Q: An aspartate in a loop of the target, a bacterial DNA-deoxyinosine glycosylase, is surrounded by side chains from a nanobody. How is it held? Here are the sequences.

Target: MTRLHGLPPIENPEACALVLGSMPGGASLRAARYYAHPQNLFWTFMGDLVGASPVLPYDVRVQHLRDAGIALWDVIGACEREGSLDSAIRGAVANDFATFFATHTKLRAVLFNGATAETTFRRQLPDTIVPADVALVRLPSTSPANRSIPTETKRLAWRDALAAAGVRVRPLPPV

Starting nanobody: DVQLQASGGGSVQAGGSLRLSCVASQNISRFPRLGWYRQVPGSQRERVALIFLSNIDYAGSVEGRFTISRDNAKNSIYLQMNNLKPEDSAVYYCRAINRDGYWGQGTQVTVSS

Predicted structure:
Amino acid sequence: MTRLHGLPPIENPEACALVLGSMPGGASLRAARYYAHPQNLFWTFMGDLVGASPVLPYDVRVQHLRDAGIALWDVIGACEREGSLDSAIRGAVANDFATFFATHTKLRAVLFNGATAETTFRRQLPDTIVPADVALVRLPSTSPANRSIPTETKRLAWRDALAAAGVRVRPLPPV
Amino acid sequence: DVQLQASGGGSVQAGGSLRLSCVASQNISRFPRLGWYRQVPGSQRERVALIFLSNIDYAGSVEGRFTISRDNAKNSIYLQMNNLKPEDSAVYYCRAINRDGYWGQGTQVTVSS
């Protein structure tokens, strides 16, 4: 059981969408990079949707997210965990969302990357912390541990949610 | 501009049900966010339910008791309120949000013990 601290947010004051996981996985914490596990679909989707391709250097991908109006964080700021699974999290302390929402007033949606991110957020934080017009949306997890939903179904859900939040998404390539 | 007309409020005993309706003057499919809000005197309006695409978010105090729905053909949004409690008493407002936010006229809901 190791005490872990999450990553700082990727942010731009103009962000219209906030993507939340529950806590970074082991690979991400070791690399100090969001979604560093090579089988995680997050960067594949961000490549397809906003040009943040996994073949680009991480800093360039991060800048593509910022330019698209996408902020990135996790619900948990500190915890104890055995392994990398969300089900192993104990002693969780949530990040300071009150301050985050006060400084990012153009947010239209919080997009939860998977069920655990949403349930953790709702358990750890009062309903009133979320601005009244900001939607809370559960998206299918990009985690390699979640194989129950086809990849194309996941990609379309992510595209539709980002577009509805005001992110300019790229056209999908021909099949 | 869209005009929103809310109706269906009234008085009911605790444990009862009401169905609110909100009719829009424009096609509601143009609005990525549609919701119901409520306000007690002296407080800010608070979110009760918000539709975002196919996703629906409810306030914790109403989850399991209230159901928001939409009917694009009728340009209407509904709130089915079951198992009503005195603390649900408020003026209820529908809201449609694209770049701008539009409010309906309120409809009073009063739940007596």
């Amino acid at each position: 059981m190791t005490r872990l601290h999450g990553l700082p947010p990727i942010e731009n004051p103009e962000a219209c969408a906030l993507v939340l996981g529950s806590m970074p996985g082991g690979a991400s914490l070791r690399a100090a990079r969001y979604y560093a596990h090579p089988q995680n679909l997050f960067w594949t989707f961000m490549g397809d949707l906003v040009g943040a391709s996994p073949v680009l250097p991480y800093d360039v991908r991060v800048q593509h997210l910022r330019d698209a109006g996408i902020a990135l964080w996790d619900v948990i700021g500190a915890c104890e965990r055995e392994g990398s699974l969300d089900s192993a999290i104990r002693g969780a302390v949530a990040n300071d969302f009150a301050t985050f929402f006060a400084t990012h007033t153009k947010l239209r949606a919080v997009l939860f990357n998977g069920a655990t991110a949403e349930t953790t957020f709702r358990r750890q934080l009062p309903d009133t912390i979320v601005p009244a017009d900001v939607a809370l949306v559960r998206l299918p997890s990009t985690s390699p541990a979640n194989r129950s939903i086809p990849t194309e179904t996941k990609r379309l859900a992510w595209r539709d949610a980002l577009a509805a939040a005001g992110v300019r998404v790229r056209p999908l390539p021909p099949v | 501009d869209v005009q929103l007309q809310a109706s269906g409020g009234g008085s009911v005993q605790a444990g009862g049900s009401l169905r609110l309706s909100c009719v829009a003057s424009q096609n509601i499919s143009r609005f990525p966010r549609l919701g119901w809000y409520r306000q007690v005197p002296g407080s800010q309006r608070e979110r009760v339910a918000l539709i975002f695409l196919s996703n629906i978010d409810y306030a914790g105090s109403v989850e399991g008791r209230f159901t928001i729905s939409r009917d694009n053909a009728k340009n209407s949004i509904y709130l089915q309120m079951n198992n009503l409690k005195p603390e649900d008493s408020a003026v209820y407002y529908c809201r449609a949000i694209n770049r701008d936010g539009y409010w309906g006229q309120g409809t009073q809901v009063t739940v007596s013990s």

A: That is the target's Asp133. It forms a salt bridge with the binder's Arg95, hydrogen-bonds with Tyr37 and, through its backbone, with Arg33, and lies against Ile97. Beside it, an alanine-rich strand and helix surface meets CDR2. Numbering is sequential along each chain, not by an antibody scheme. All structures and effects on binding here are a model's best guesses, not measurements.

Q: What does Leu53→Arg do in the binder's CDR2?

A: It is predicted to impair binding. Leu53 rests on the target's helix at Asp160 and Ala164, whereas the arginine design has no reliable placement. Pairing with Asp160 might seem attractive, but leucine's compact, nonpolar shape probably matters more.

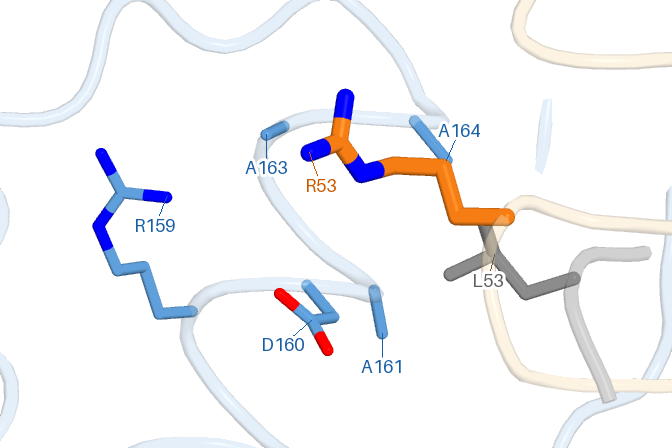
Leu53→Arg near target Asp160 and Ala164, with the old side chain gray, the new one orange and target residues blue. Throughout, dashed lines are the polar contacts of just the one model drawn; the description keeps to bonds found in a majority of the models.

Q: And Asn55→Tyr, in the same loop?

A: This design ranks worse. Asn55 hydrogen-bonds to the backbone of the target's Leu136 and touches Val137. With tyrosine, the model cannot settle on a complex, perhaps because a long ring cannot reproduce that short-range bond.

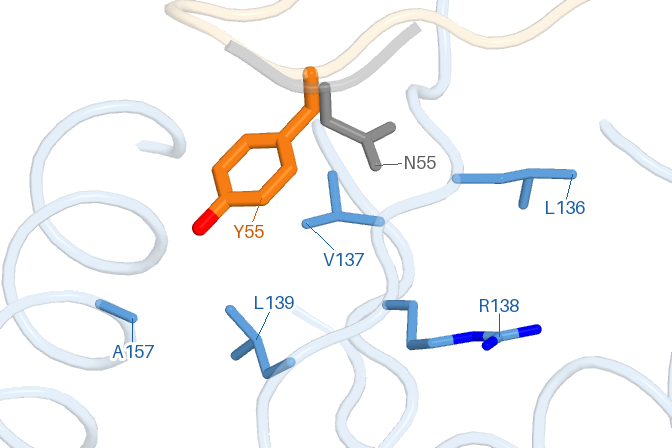
Asn55→Tyr beside target Leu136 and Val137.

Q: How does Arg95→Tyr fare in CDR3?

A: It is computed to be unfavorable. Uncharged tyrosine cannot replace the salt bridge to the target's Asp133, which plausibly explains why the docking becomes uncertain.

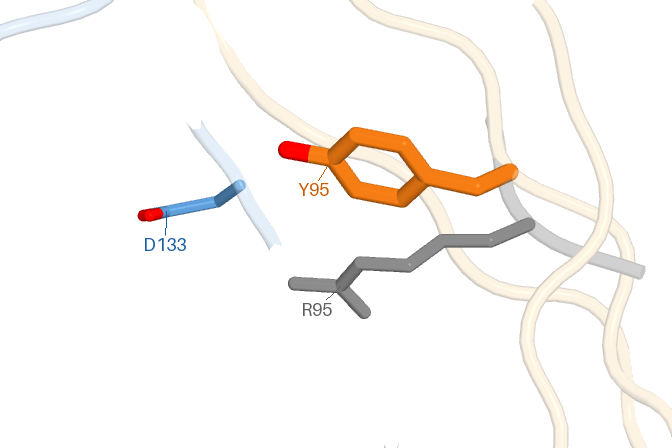
Arg95→Tyr with target Asp133.

Q: What about Leu53→Phe?

A: It comes out behind in the prediction. Leucine's fit against the target's Asp160 and Ala164 gives way to an ill-defined complex. Phenylalanine is also hydrophobic, so size or shape seems to count here.

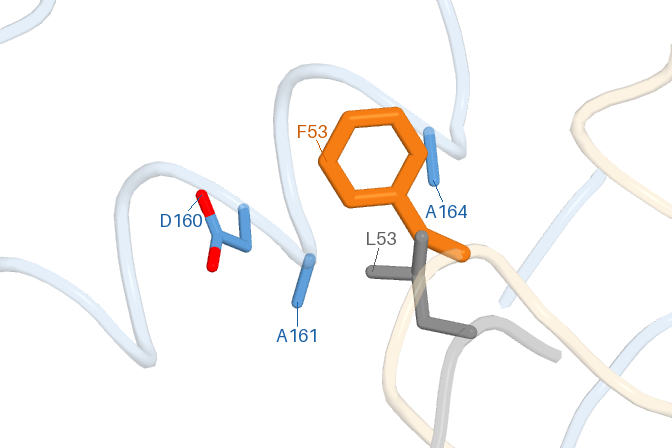
Leu53→Phe near target Asp160, Ala161 and Ala164.

Q: What happens with Asn55→Asp?

A: The substitution is predicted to be deleterious, and no dependable arrangement emerges. Aspartate has asparagine's size, but it adds a charge and cannot donate a side-chain hydrogen bond. Like tyrosine, it may be a poor partner for the target's Leu136 backbone.

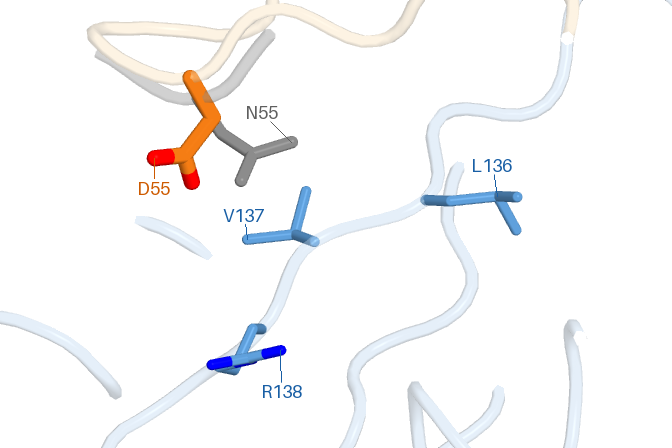
Asn55→Asp beside target Leu136 and Val137.

Q: What of Arg30→Lys in CDR1?

A: It is predicted to improve binding greatly, and this design becomes the running best. Neither side chain makes lasting contact with the target, and both are positive, so the contacts do not explain the gain.

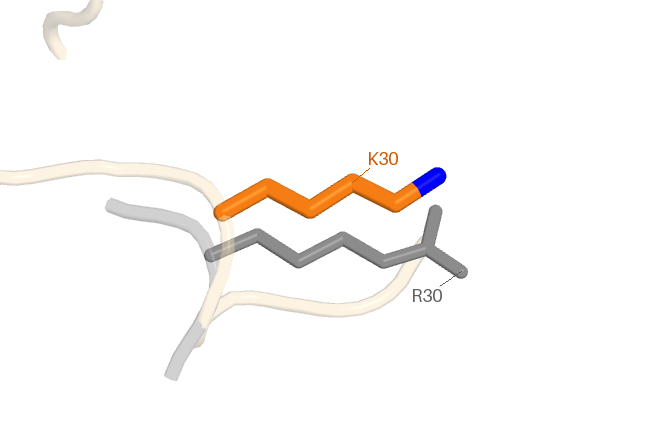
Arg30→Lys, with no target residue close enough to draw.

Q: With Lys30 in place, what does Ile56→Pro do?

A: It ranks better and is carried forward. Neither residue at 56 steadily touches the target, and the neighboring Asn55 actually loses its packing against the target's Val137. Proline restricts the backbone and might steady CDR2, but that is conjecture.

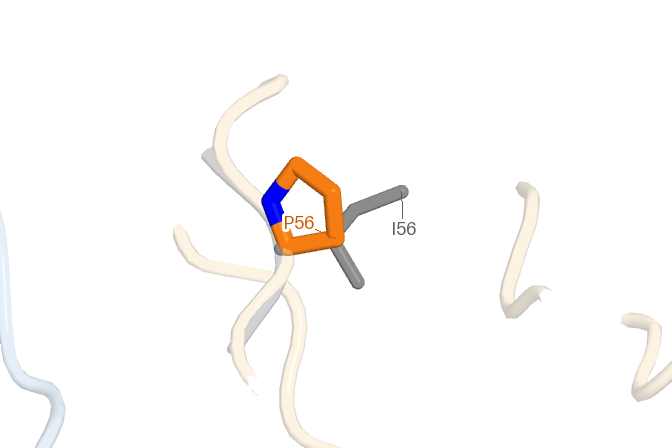
Ile56→Pro, with no target residue within drawing range.

Q: How does Arg95→Gln compare with that running best?

A: It falls far behind in the prediction. The salt bridge to the target's Asp133 is no longer possible, and the binder's position becomes doubtful. Glutamine and tyrosine can both form hydrogen bonds, so the missing positive charge is the likely common cause.

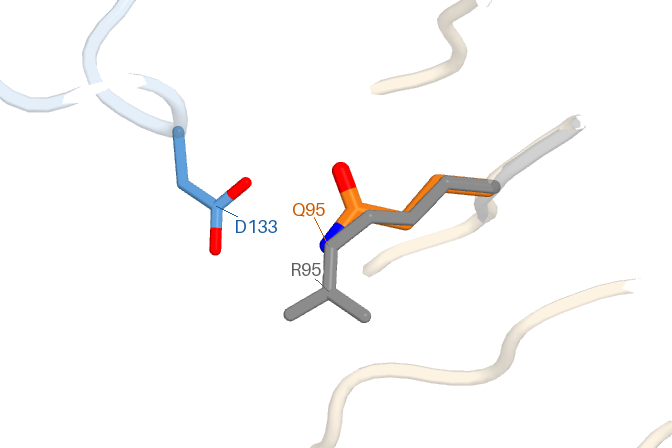
Arg95→Gln laid onto the earlier design's pose, with target Asp133.

Q: And Phe52→His in CDR2?

A: It is computed to be strongly unfavorable. Phe52 covers a nonpolar patch on the target, formed by Ala109, Ala135, Val137, Ala161, Ala164 and Ala165. The histidine design finds no convincing fit, presumably because a smaller, polar ring is costly to bury among methyl groups.

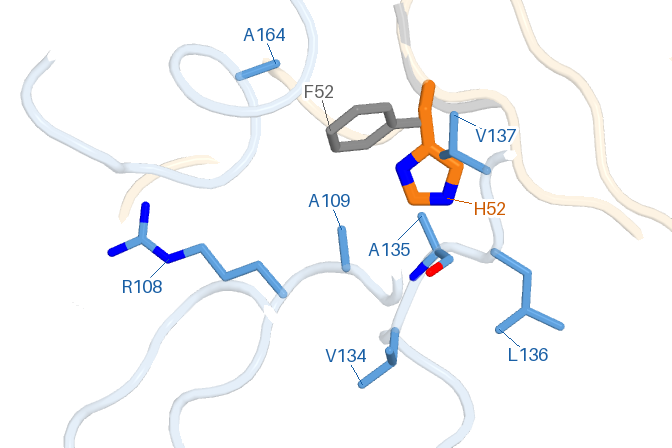
Phe52→His laid onto the earlier design's pose, near target Ala109, Ala135, Val137 and Ala164.

Q: What does Leu53→Lys give?

A: A design that ranks far worse. Leucine's packing on the target's Asp160 and Ala164 is replaced by no trustworthy binding mode. As with arginine, a long, charged chain seems a poor substitute, even near an aspartate.

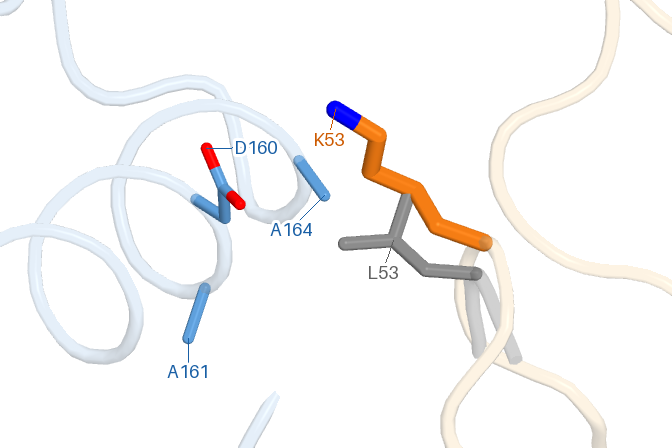
Leu53→Lys near target Asp160 and Ala164.

Q: And Leu53→Asn?

A: That is predicted to impair binding severely, again leaving the complex unresolved. Asparagine is close to leucine in size but polar, which suggests that the surface at the target's Asp160 and Ala164 calls for nonpolar character as well as fit.

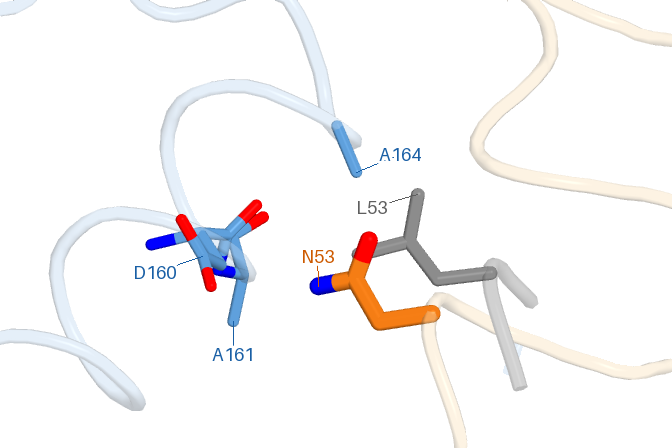
Leu53→Asn near target Asp160 and Ala164.

Q: What is the effect of Ile97→Leu in CDR3?

A: It is predicted to be beneficial, and it joins Lys30 and Pro56 in the running best. Leucine lies against the target's Asp133 as isoleucine does, while the binder's Arg33 gains packing on the target's Ala135. Moving the side chain's branch point may let neighboring residues settle more closely.

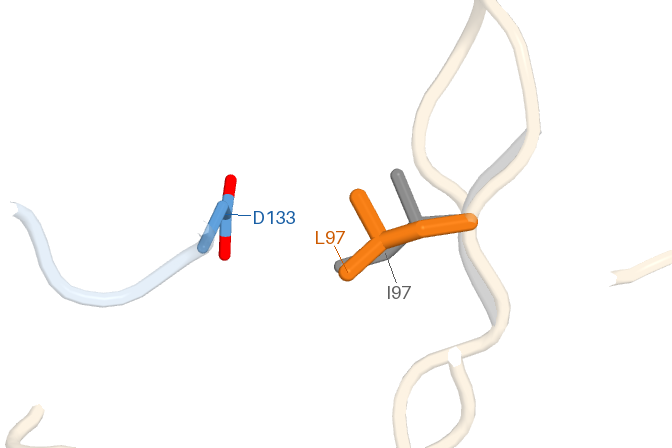
Ile97→Leu with target Asp133.

Q: How about Arg99→Trp, further along CDR3?

A: It is predicted to be highly deleterious. In the running best, Arg99 packs against the target's Arg108, and tryptophan does too. An aromatic ring often pairs well with arginine and would remove a like charge, so this contact does not account for the loss.

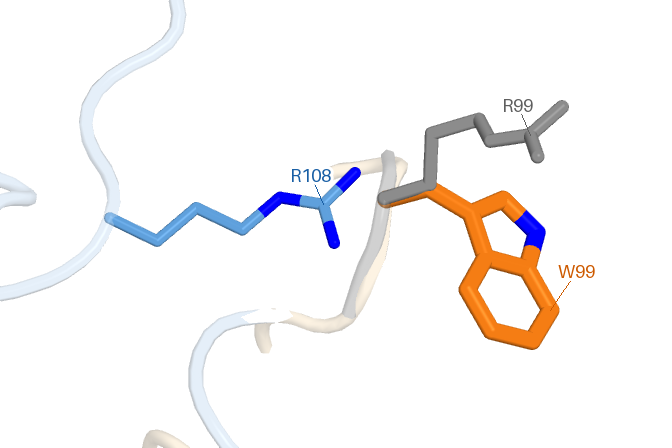
Arg99→Trp with target Arg108.

Q: And Arg99→Tyr?

A: It ranks worse, though by less than tryptophan. Tyrosine only grazes the target's Arg108, where arginine rests against it. Since tryptophan keeps that contact and drops further, packing alone cannot be the explanation. Arginine's flexibility or charge may matter.

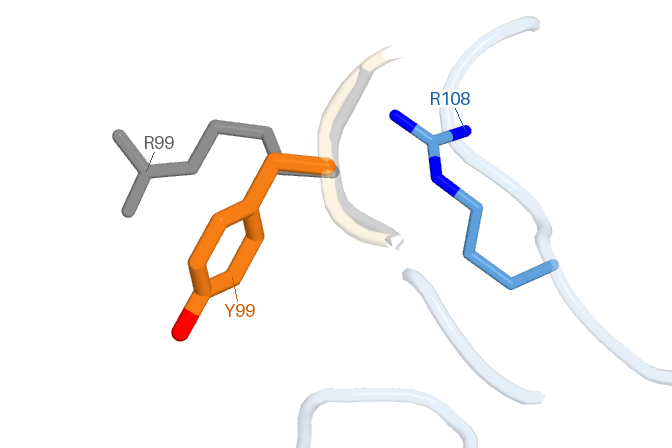
Arg99→Tyr with target Arg108.

Q: What does Leu53→Phe do now, alongside Lys30, Pro56 and Leu97?

A: It comes out far behind in the prediction. Leucine still sits on the target's Asp160 and Ala164, and the phenylalanine design again cannot be placed with confidence. The substitutions elsewhere apparently do not make this position receptive to a ring.

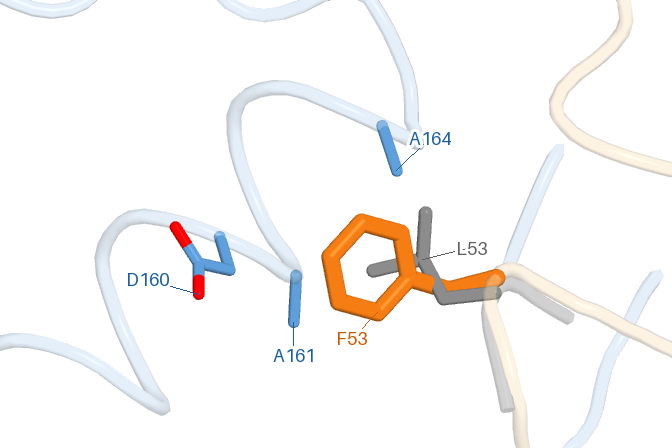
Leu53→Phe in the later design, near target Asp160, Ala161 and Ala164.

Q: What follows from Phe52→Ser?

A: It is computed to be very unfavorable, and the nanobody docks differently. In place of phenylalanine's hold on the target's alanine and valine patch, serine touches Ala102 and Thr105, hydrogen-bonding to Thr105 and to the Ala102 backbone. Together with histidine, this suggests that a large, nonpolar ring anchors the original orientation.

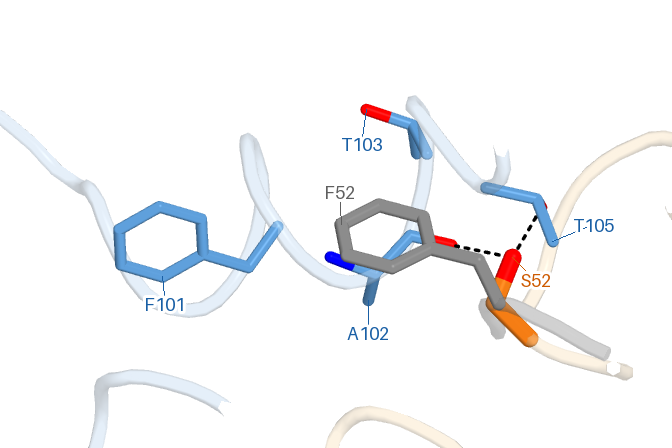
Phe52→Ser with the old binder laid onto the new pose, near target Ala102 and Thr105.

Q: And Arg33→Asn in CDR1?

A: It ranks far worse. Arg33 packs on the target's Arg108 and Ala135, despite sharing Arg108's charge, and hydrogen-bonds to the Asp133 backbone. Asparagine keeps that bond and adds one to the Arg108 backbone, but loses the packing.

Elsewhere, the binder's Leu97 now touches Arg108, and the backbones of Asn98 and Arg99 hydrogen-bond to it, while Gly60 loses its backbone bond to the target's Asp127. The long arginine may therefore seat the binder in a way that extra hydrogen bonds do not make up for.

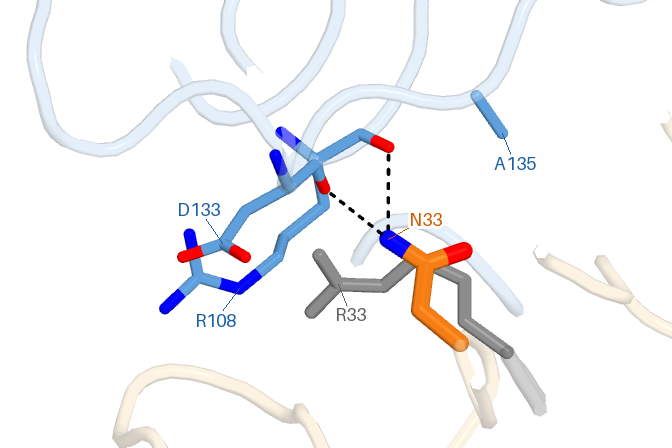
Arg33→Asn with target Arg108, Asp133 and Ala135.

Q: Which design is best overall?

A: The one combining Arg30→Lys, Ile56→Pro and Ile97→Leu. It ranks far better than the start, and its interface is predicted with confidence.

Its sequence is: DVQLQASGGGSVQAGGSLRLSCVASQNISKFPRLGWYRQVPGSQRERVALIFLSNPDYAGSVEGRFTISRDNAKNSIYLQMNNLKPEDSAVYYCRALNRDGYWGQGTQVTVSS

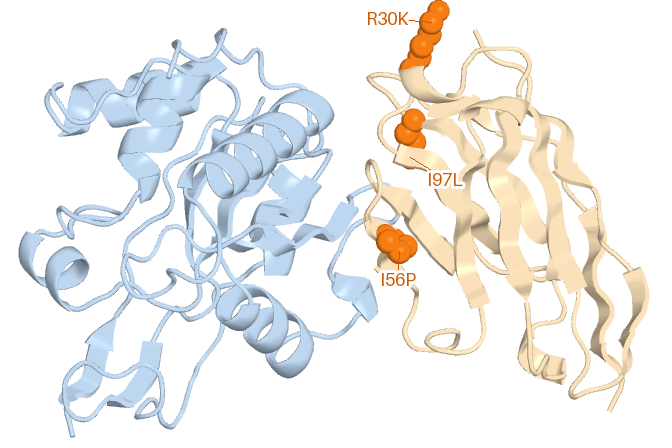
The final complex, with the target pale blue, the binder pale orange and the side chains that differ from the start as orange spheres.

Q: What does this target want from a binder?

A: The predictions favor a large, nonpolar ring at binder position 52, over the target's alanines and Val137, and a compact, hydrophobic leucine at 53, against Asp160 and Ala164. Around the target's Asp133, they favor a positive arginine at 95 and leucine at 97. Arginines at 33 and 99 are preferred beside the target's Arg108 despite the like charges, and asparagine at 55 is preferred to tyrosine or aspartate. Lys30 and Pro56 are predicted to help without steady contact.

The modelled interface also includes binder contacts that no substitution tests. Tyr37 and Arg47 hydrogen-bond to the target's loop around Ala132, Asp57 pairs with Arg122, Gly60 bonds to Asp127, Pro32 rests on Ala164, and Leu50 rests on Ala135.

The predictions argue against smaller, polar residues at 52, charged, polar or aromatic ones at 53, uncharged ones at 95, aromatic rings at 99, and shortening Arg33 to asparagine.